Recognition of a DUF4154 domain by a helical minibinder

The site on the DUF4154 domain-containing protein of Pseudobacteriovorax antillogorgiicola posed a mixed chemical problem. Its helices and strands presented aromatic and aliphatic groups among several lysines, so a partner had to cover nonpolar surface while leaving positive charges paired or exposed to water.

Target sequence: MKYFMRYIWILLIGVLFRERLWAADVPPKFQGVLTAKVLKYDRNLEDRVKQTIVIGFVFSSKNEESRSHENNFFEPFSTILEKQKIKNMEVEVKKIDLASQDLAKVLEDKKISNVYISKGIEEQVLASLEKLPNKRVLSFAGIRSMGICVSYELIQGKPKIFVNMDASKKAGAEFDARFLRAAEKI

Starting minibinder, 67 residues: MDPKEKLIKNFSEIIYILSDKDDDKDILYELLKAAINVIKVDEEKKEEYKKIFLKFLADFLKKKYKQ

All structures and outcomes described here were predicted by computation, and none was tested experimentally. Each design introduced mutations into the incumbent, the best binder so far, and was compared with it.

1. The combination p.Phe11Val, p.Asp23Ser and p.Leu31Met was predicted to be severely damaging. In the starting binder, Phe11 lay against target Pro27, Phe30, Leu154 and Pro159, Asp23 paired with target Lys37, and Leu31 covered target Lys29, Phe30 and Val33. The variant could not be placed reliably on the target. Losing both an aromatic ring and a charge was a plausible cause.

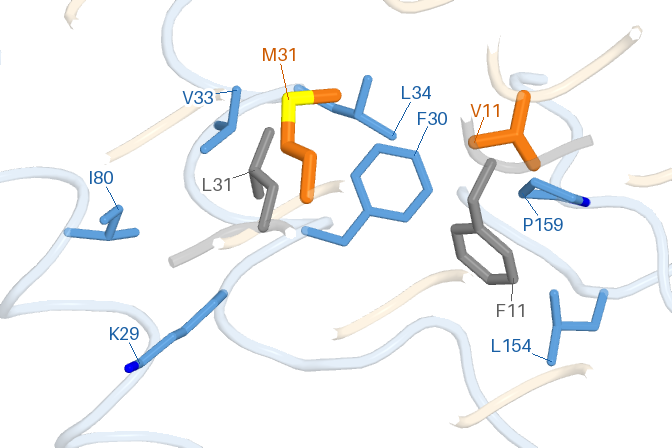
Binder mutations p.Phe11Val and p.Leu31Met, with old side chains gray, new ones orange, and target residues including Phe30, Val33 and Pro159 blue. Only one of the repeated predictions is pictured each time, with dashes for its possible hydrogen bonds; the text follows the consensus of the predictions, so the two can differ.

2. The single mutation p.Asn10Ser ranked worse. Asn10, in the binder's first helix, had formed a hydrogen bond to the backbone of target Gly157. Serine touched target Lys158 and Pro159 but lacked that bond, probably for want of reach. Binder Phe11 and Ile14 also lost some packing, suggesting that the amide had helped seat the helix.

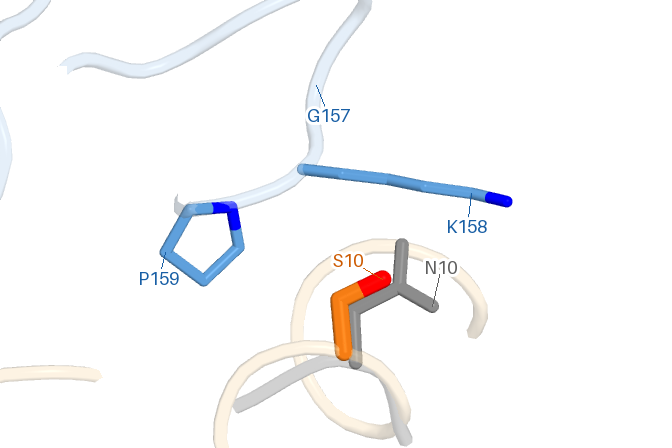
Mutation p.Asn10Ser beside target Gly157, Lys158 and Pro159.

3. A design carrying p.Asp20Asn, p.Ile27Tyr and p.Val38Pro was predicted to bind far worse. The binder's loop residue Asp20 had paired with target Lys37 and Lys40, while in its second helix Ile27 met target Ile80 and Lys83, and Val38 met target Pro27. No dependable complex emerged. Charge removal, added bulk or proline's disturbance of the helix could each have contributed.

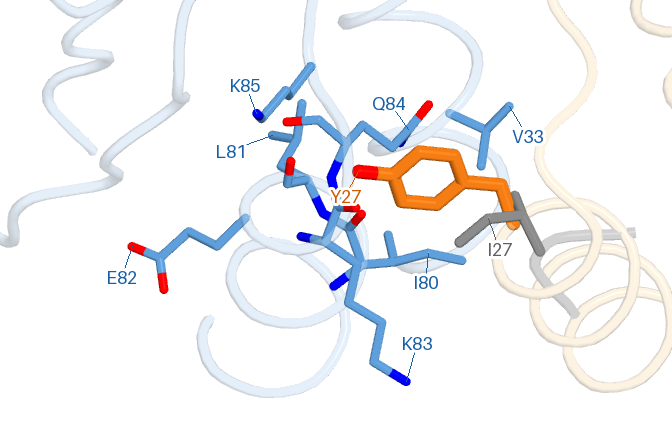
Mutation p.Ile27Tyr, overlaid on the incumbent's pose, near target Val33, Ile80 and Lys83.

4. For p.Phe11Leu, p.Asp20Glu and p.Asp23Asn, the predicted effect was strongly negative. These seemingly conservative changes removed the binder ring beside target Phe30 and altered both carboxylates serving target Lys37, lengthening one side chain and neutralizing the other. The binding geometry became uncertain, and the separate costs were unknown.

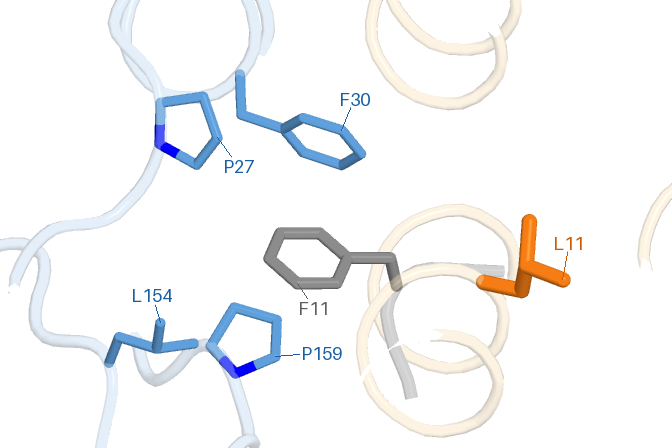
Mutation p.Phe11Leu, overlaid on the incumbent's pose, among target Pro27, Phe30, Leu154 and Pro159.

5. On its own, p.Val38Phe was expected to enhance affinity greatly. Valine in the binder's second helix had reached only target Pro27, whereas phenylalanine also reached Ala24 and Leu154. The larger ring apparently filled nonpolar space between a target loop and strand. Elsewhere, binder Glu13 gained a salt bridge to target Lys158, although binder Ile14 lost some packing. This design became the incumbent.

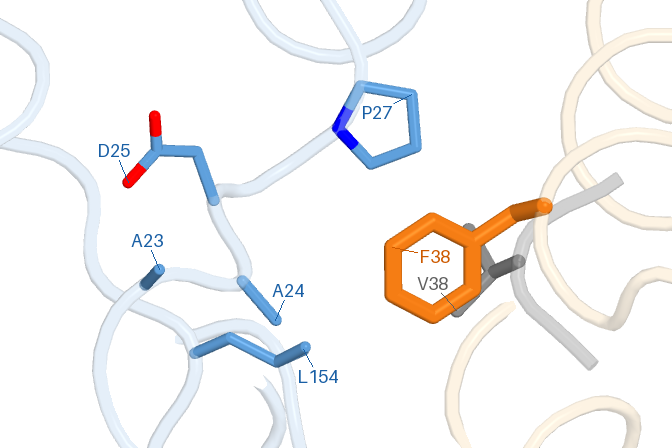
Mutation p.Val38Phe with target Ala24, Pro27 and Leu154.

6. Together, p.Ile15Val, p.Asp26Glu and p.Ile27Met ranked far worse. Binder Val15 still touched target Phe30, though with a smaller side chain. Binder Met27 met target Val33, where isoleucine had met Ile80, Lys83 and Gln84. Target Lys83 gained binder Glu26 as a partner but lost binder Glu30, so the new salt bridge merely replaced another. Thinner cover over target Phe30 was one possible cause.

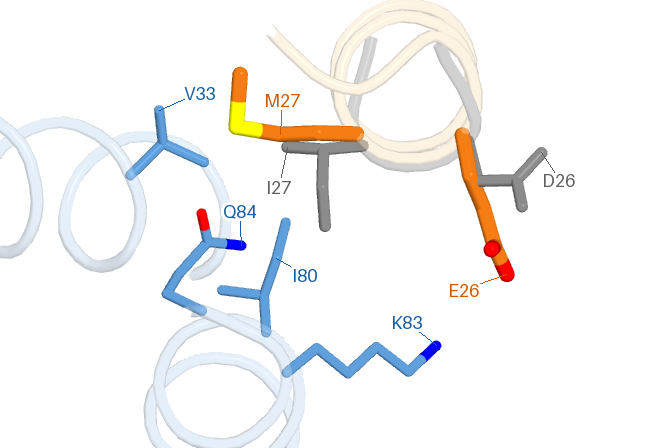
Mutations p.Ile27Met and p.Asp26Glu near target Val33, Ile80, Lys83 and Gln84.

7. The set p.Phe11Leu, p.Glu13Arg and p.Asp59Glu was expected to reduce affinity sharply. No trustworthy pose was obtained. Binder Asp59, in the third helix, had made no lasting target contact, so suspicion fell on the first helix. There the Phe11 ring was again removed, and a positive charge replaced the acidic partner of target Lys158.

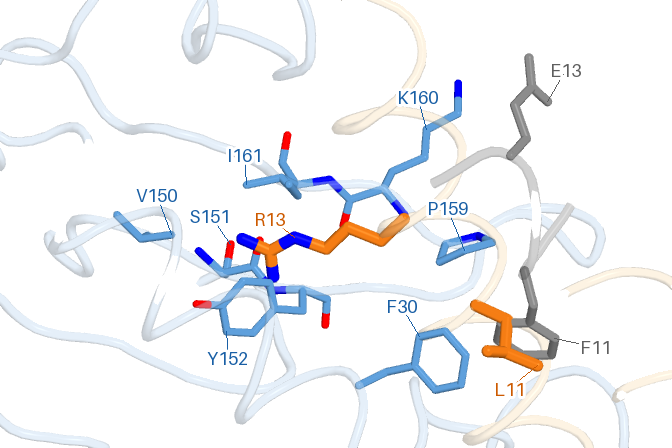
Mutations p.Phe11Leu and p.Glu13Arg, overlaid on the incumbent's pose, near target Phe30, Pro159 and Lys160.

8. Introducing p.Glu30Met, p.Leu31Phe and p.Ala34Thr was predicted to be highly damaging. All three positions in the binder's second helix had contacted target Lys29, with Glu30 forming salt bridges to it and to target Lys83. The variant had no well-defined placement. Lost charge pairing and crowding near target Phe30 were both reasonable explanations.

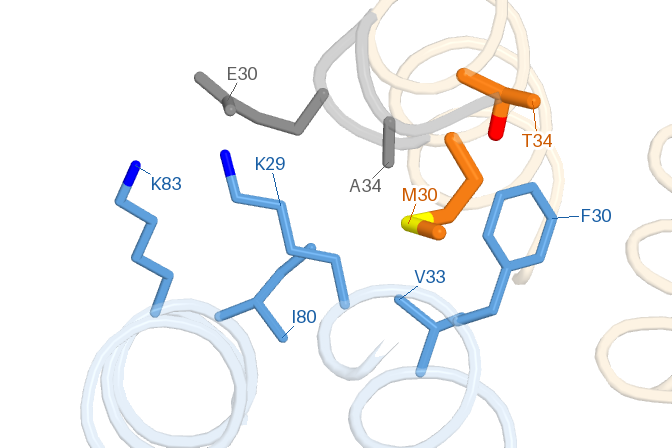
Mutations p.Glu30Met and p.Ala34Thr, overlaid on the incumbent's pose, beside target Lys29, Phe30 and Lys83.

9. With p.Leu18Tyr, p.Ala34Ser and p.Leu54Arg, the design was predicted to bind better. Tyr18, in the binder's first helix, kept leucine's packing and backbone hydrogen bond with target Lys37 and extended to target Ile161, Phe179 and Ala182. Binder Ser34 retained alanine's contacts with target Lys29 and Phe30, and position 54 stayed out of the interface. The ring's wider reach was the likeliest benefit, although it was not isolated. All three mutations were carried forward.

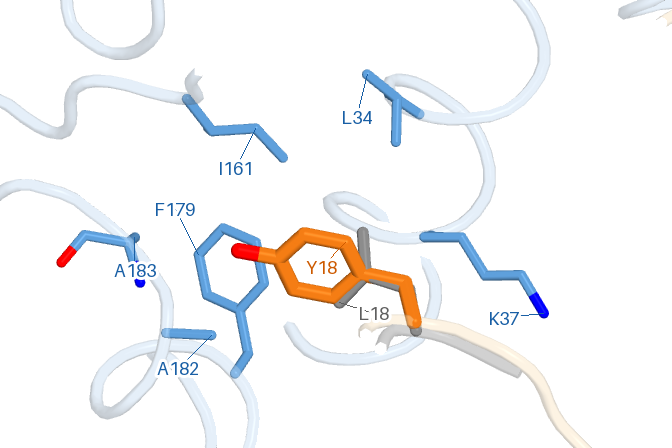
Mutation p.Leu18Tyr among target Lys37, Ile161, Phe179 and Ala182.

10. The lone mutation p.Lys40Val, in a binder loop, ranked far worse. Neither the lysine nor the valine made persistent contact with the target, so the interface contacts did not explain the result.

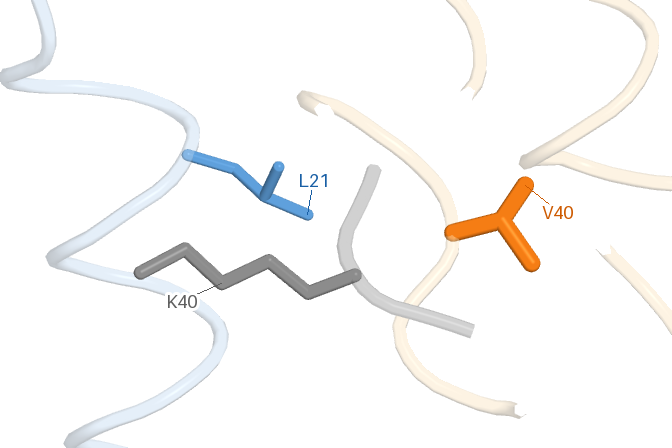
Binder mutation p.Lys40Val with target Leu21.

11. Combining p.Ile14Ala, p.Ser19Ala and p.Glu30Met had a strongly negative predicted effect. Binder Ile14 had spanned target Phe30, Leu34 and Pro159, but alanine reached only the proline. Binder Met30 lay against target Ile80 and Lys83, without glutamate's salt bridge to target Lys29. Loop position 19 still only grazed target Lys37, to which binder Tyr18 lost its hydrogen bond while gaining one to the backbone of target Ala182. Reduced burial and lost charge pairing may both have mattered.

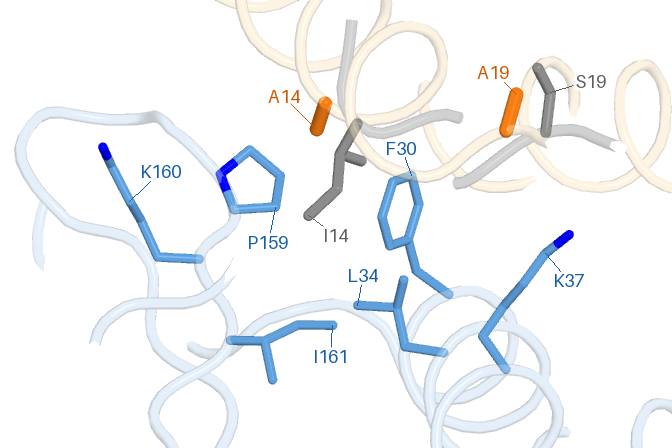
Mutations p.Ile14Ala and p.Ser19Ala near target Phe30, Leu34, Lys37 and Pro159.

12. The design bearing p.Ile15Val, p.Asp26Glu and p.Glu30Met was predicted to bind much worse. Binder Val15 stayed on target Phe30, and binder Glu26 paired with target Lys83. Methionine at position 30 touched target Lys29, Ile80 and Lys83 but could offer the lysines no countercharge. The added contacts apparently did not offset the lost salt bridge, the smaller side chain at position 15, or both.

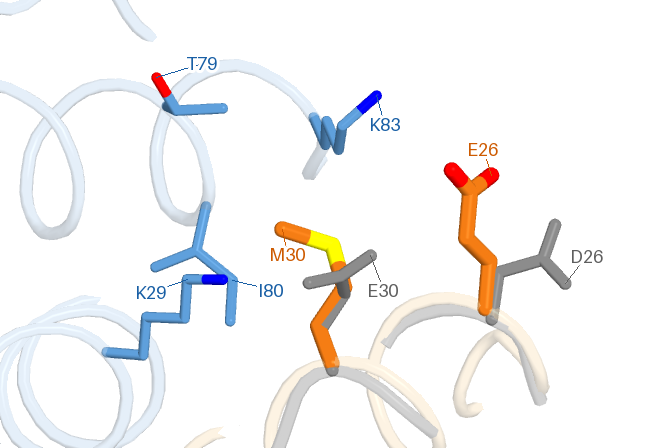
Mutations p.Glu30Met and p.Asp26Glu beside target Lys29, Ile80 and Lys83.

13. Jointly, p.Asp26Glu, p.Ile27Met and p.Glu30Met were expected to reduce affinity substantially. Binder Glu26 found no steady partner, Met27 turned to target Val33, and binder Met30 again substituted packing for the ion pair with target Lys29. Binder Tyr18 lost its backbone hydrogen bond. A new salt bridge between binder Asp22 and target Lys40 seemed insufficient compensation.

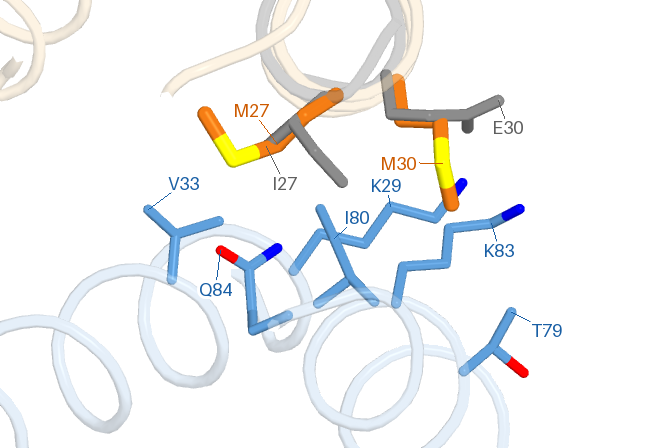
Mutations p.Glu30Met and p.Ile27Met with target Lys29, Val33, Ile80 and Lys83.

14. Taken alone, p.Asp26Glu was predicted to be tolerated, ranking about level with the incumbent, and was not retained. The longer side chain reached from the binder's second helix to target Lys83, where aspartate had made no stable contact. The cost of ordering and partly desolvating two flexible side chains may have cancelled the salt bridge's benefit. This mutation was therefore an unlikely sole cause of the losses in designs 6, 12 and 13.

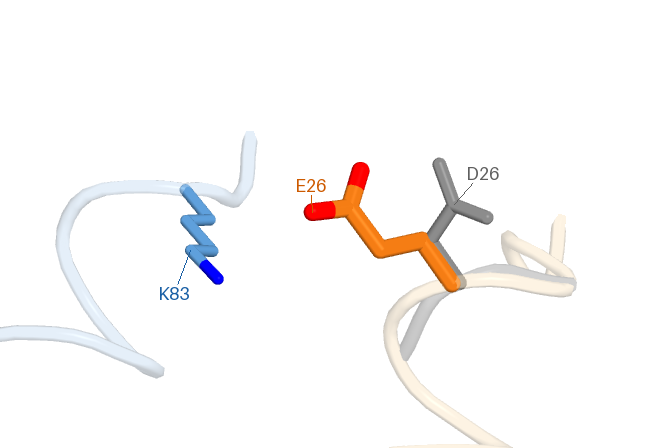
Mutation p.Asp26Glu beside target Lys83.

15. The mutations p.Glu13Val, p.Ile27Met and p.Glu30Ala were predicted to be very damaging. The binder's salt bridges to target Lys158 and Lys29 disappeared, and neither valine nor alanine supplied a steady contact instead. Binder Met27 again met target Val33, and binder Tyr18 lost its backbone hydrogen bond. Removing two acids opposite a lysine-rich surface was the most plausible cause.

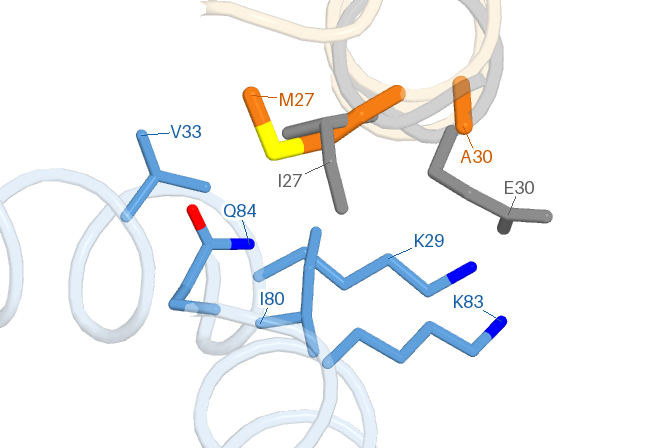
Mutations p.Ile27Met and p.Glu30Ala near target Lys29, Val33, Ile80 and Lys83.

16. The combination p.Ser12Ala, p.Ser19Ala and p.Ile27Met was predicted to be advantageous and became the incumbent. Binder position 12 remained without a steady contact, position 19 still brushed target Lys37, and position 27 exchanged target Ile80 and Lys83 for Val33. That repacking, or alanine's helix preference at position 12, might have helped, but neither was isolated. The earlier losses involving binder Met27 thus probably depended on the accompanying mutations.

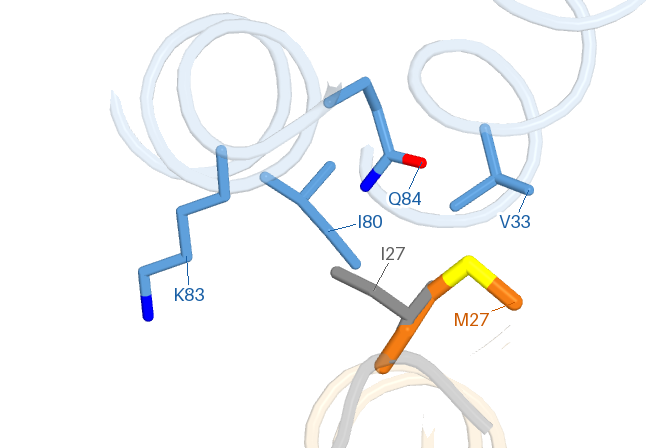
Mutation p.Ile27Met among target Val33, Ile80, Lys83 and Gln84.

Design 16 was the best overall and ranked far better than the start, with a confidently predicted interface. It carried p.Ser12Ala, p.Leu18Tyr, p.Ser19Ala, p.Ile27Met, p.Ala34Ser, p.Val38Phe and p.Leu54Arg.

Final sequence: MDPKEKLIKNFAEIIYIYADKDDDKDMLYELLKSAINFIKVDEEKKEEYKKIFRKFLADFLKKKYKQ

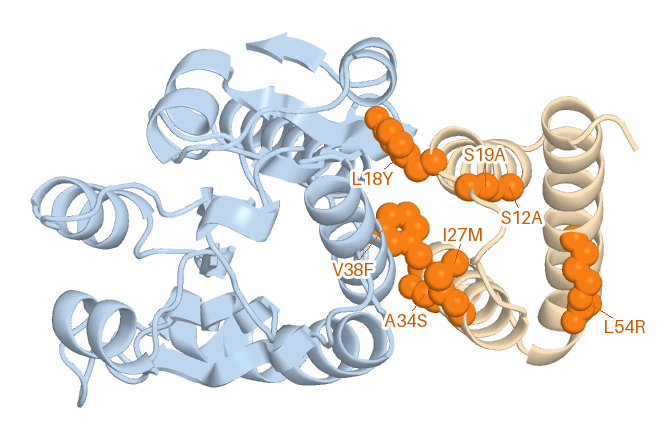
The final complex, with the target pale blue, the binder pale orange and side chains differing from the start as orange spheres.

The predictions favored a binder that surrounded target Phe30 with nonpolar side chains, supplied by Phe11, Ile14, Ile15, Leu31 and Ala35, and extended this patch with aromatic rings. The clearest evidence was for binder Phe38, against target Ala24, Pro27 and Leu154. Binder Tyr18, reaching target Ile161 and Phe179, had support only in combination. Position 27 accommodated isoleucine or methionine, and position 34 the small alanine or serine.

Around this core, the favored designs kept an amide at binder position 10 for the backbone of target Gly157, acids at 20 and 23 for the target's Lys37 and Lys40 pair, and glutamate at 30 for target Lys29. An extra salt bridge to target Lys83 brought no predicted gain. The predictions argued against shrinking binder positions 11, 14 or 15 and against removing the acids at 13, 20, 23 or 30, although that evidence came from combined mutations. Serine at binder position 10 and valine at 40 were each disfavored alone, the latter despite making no steady contact with the target.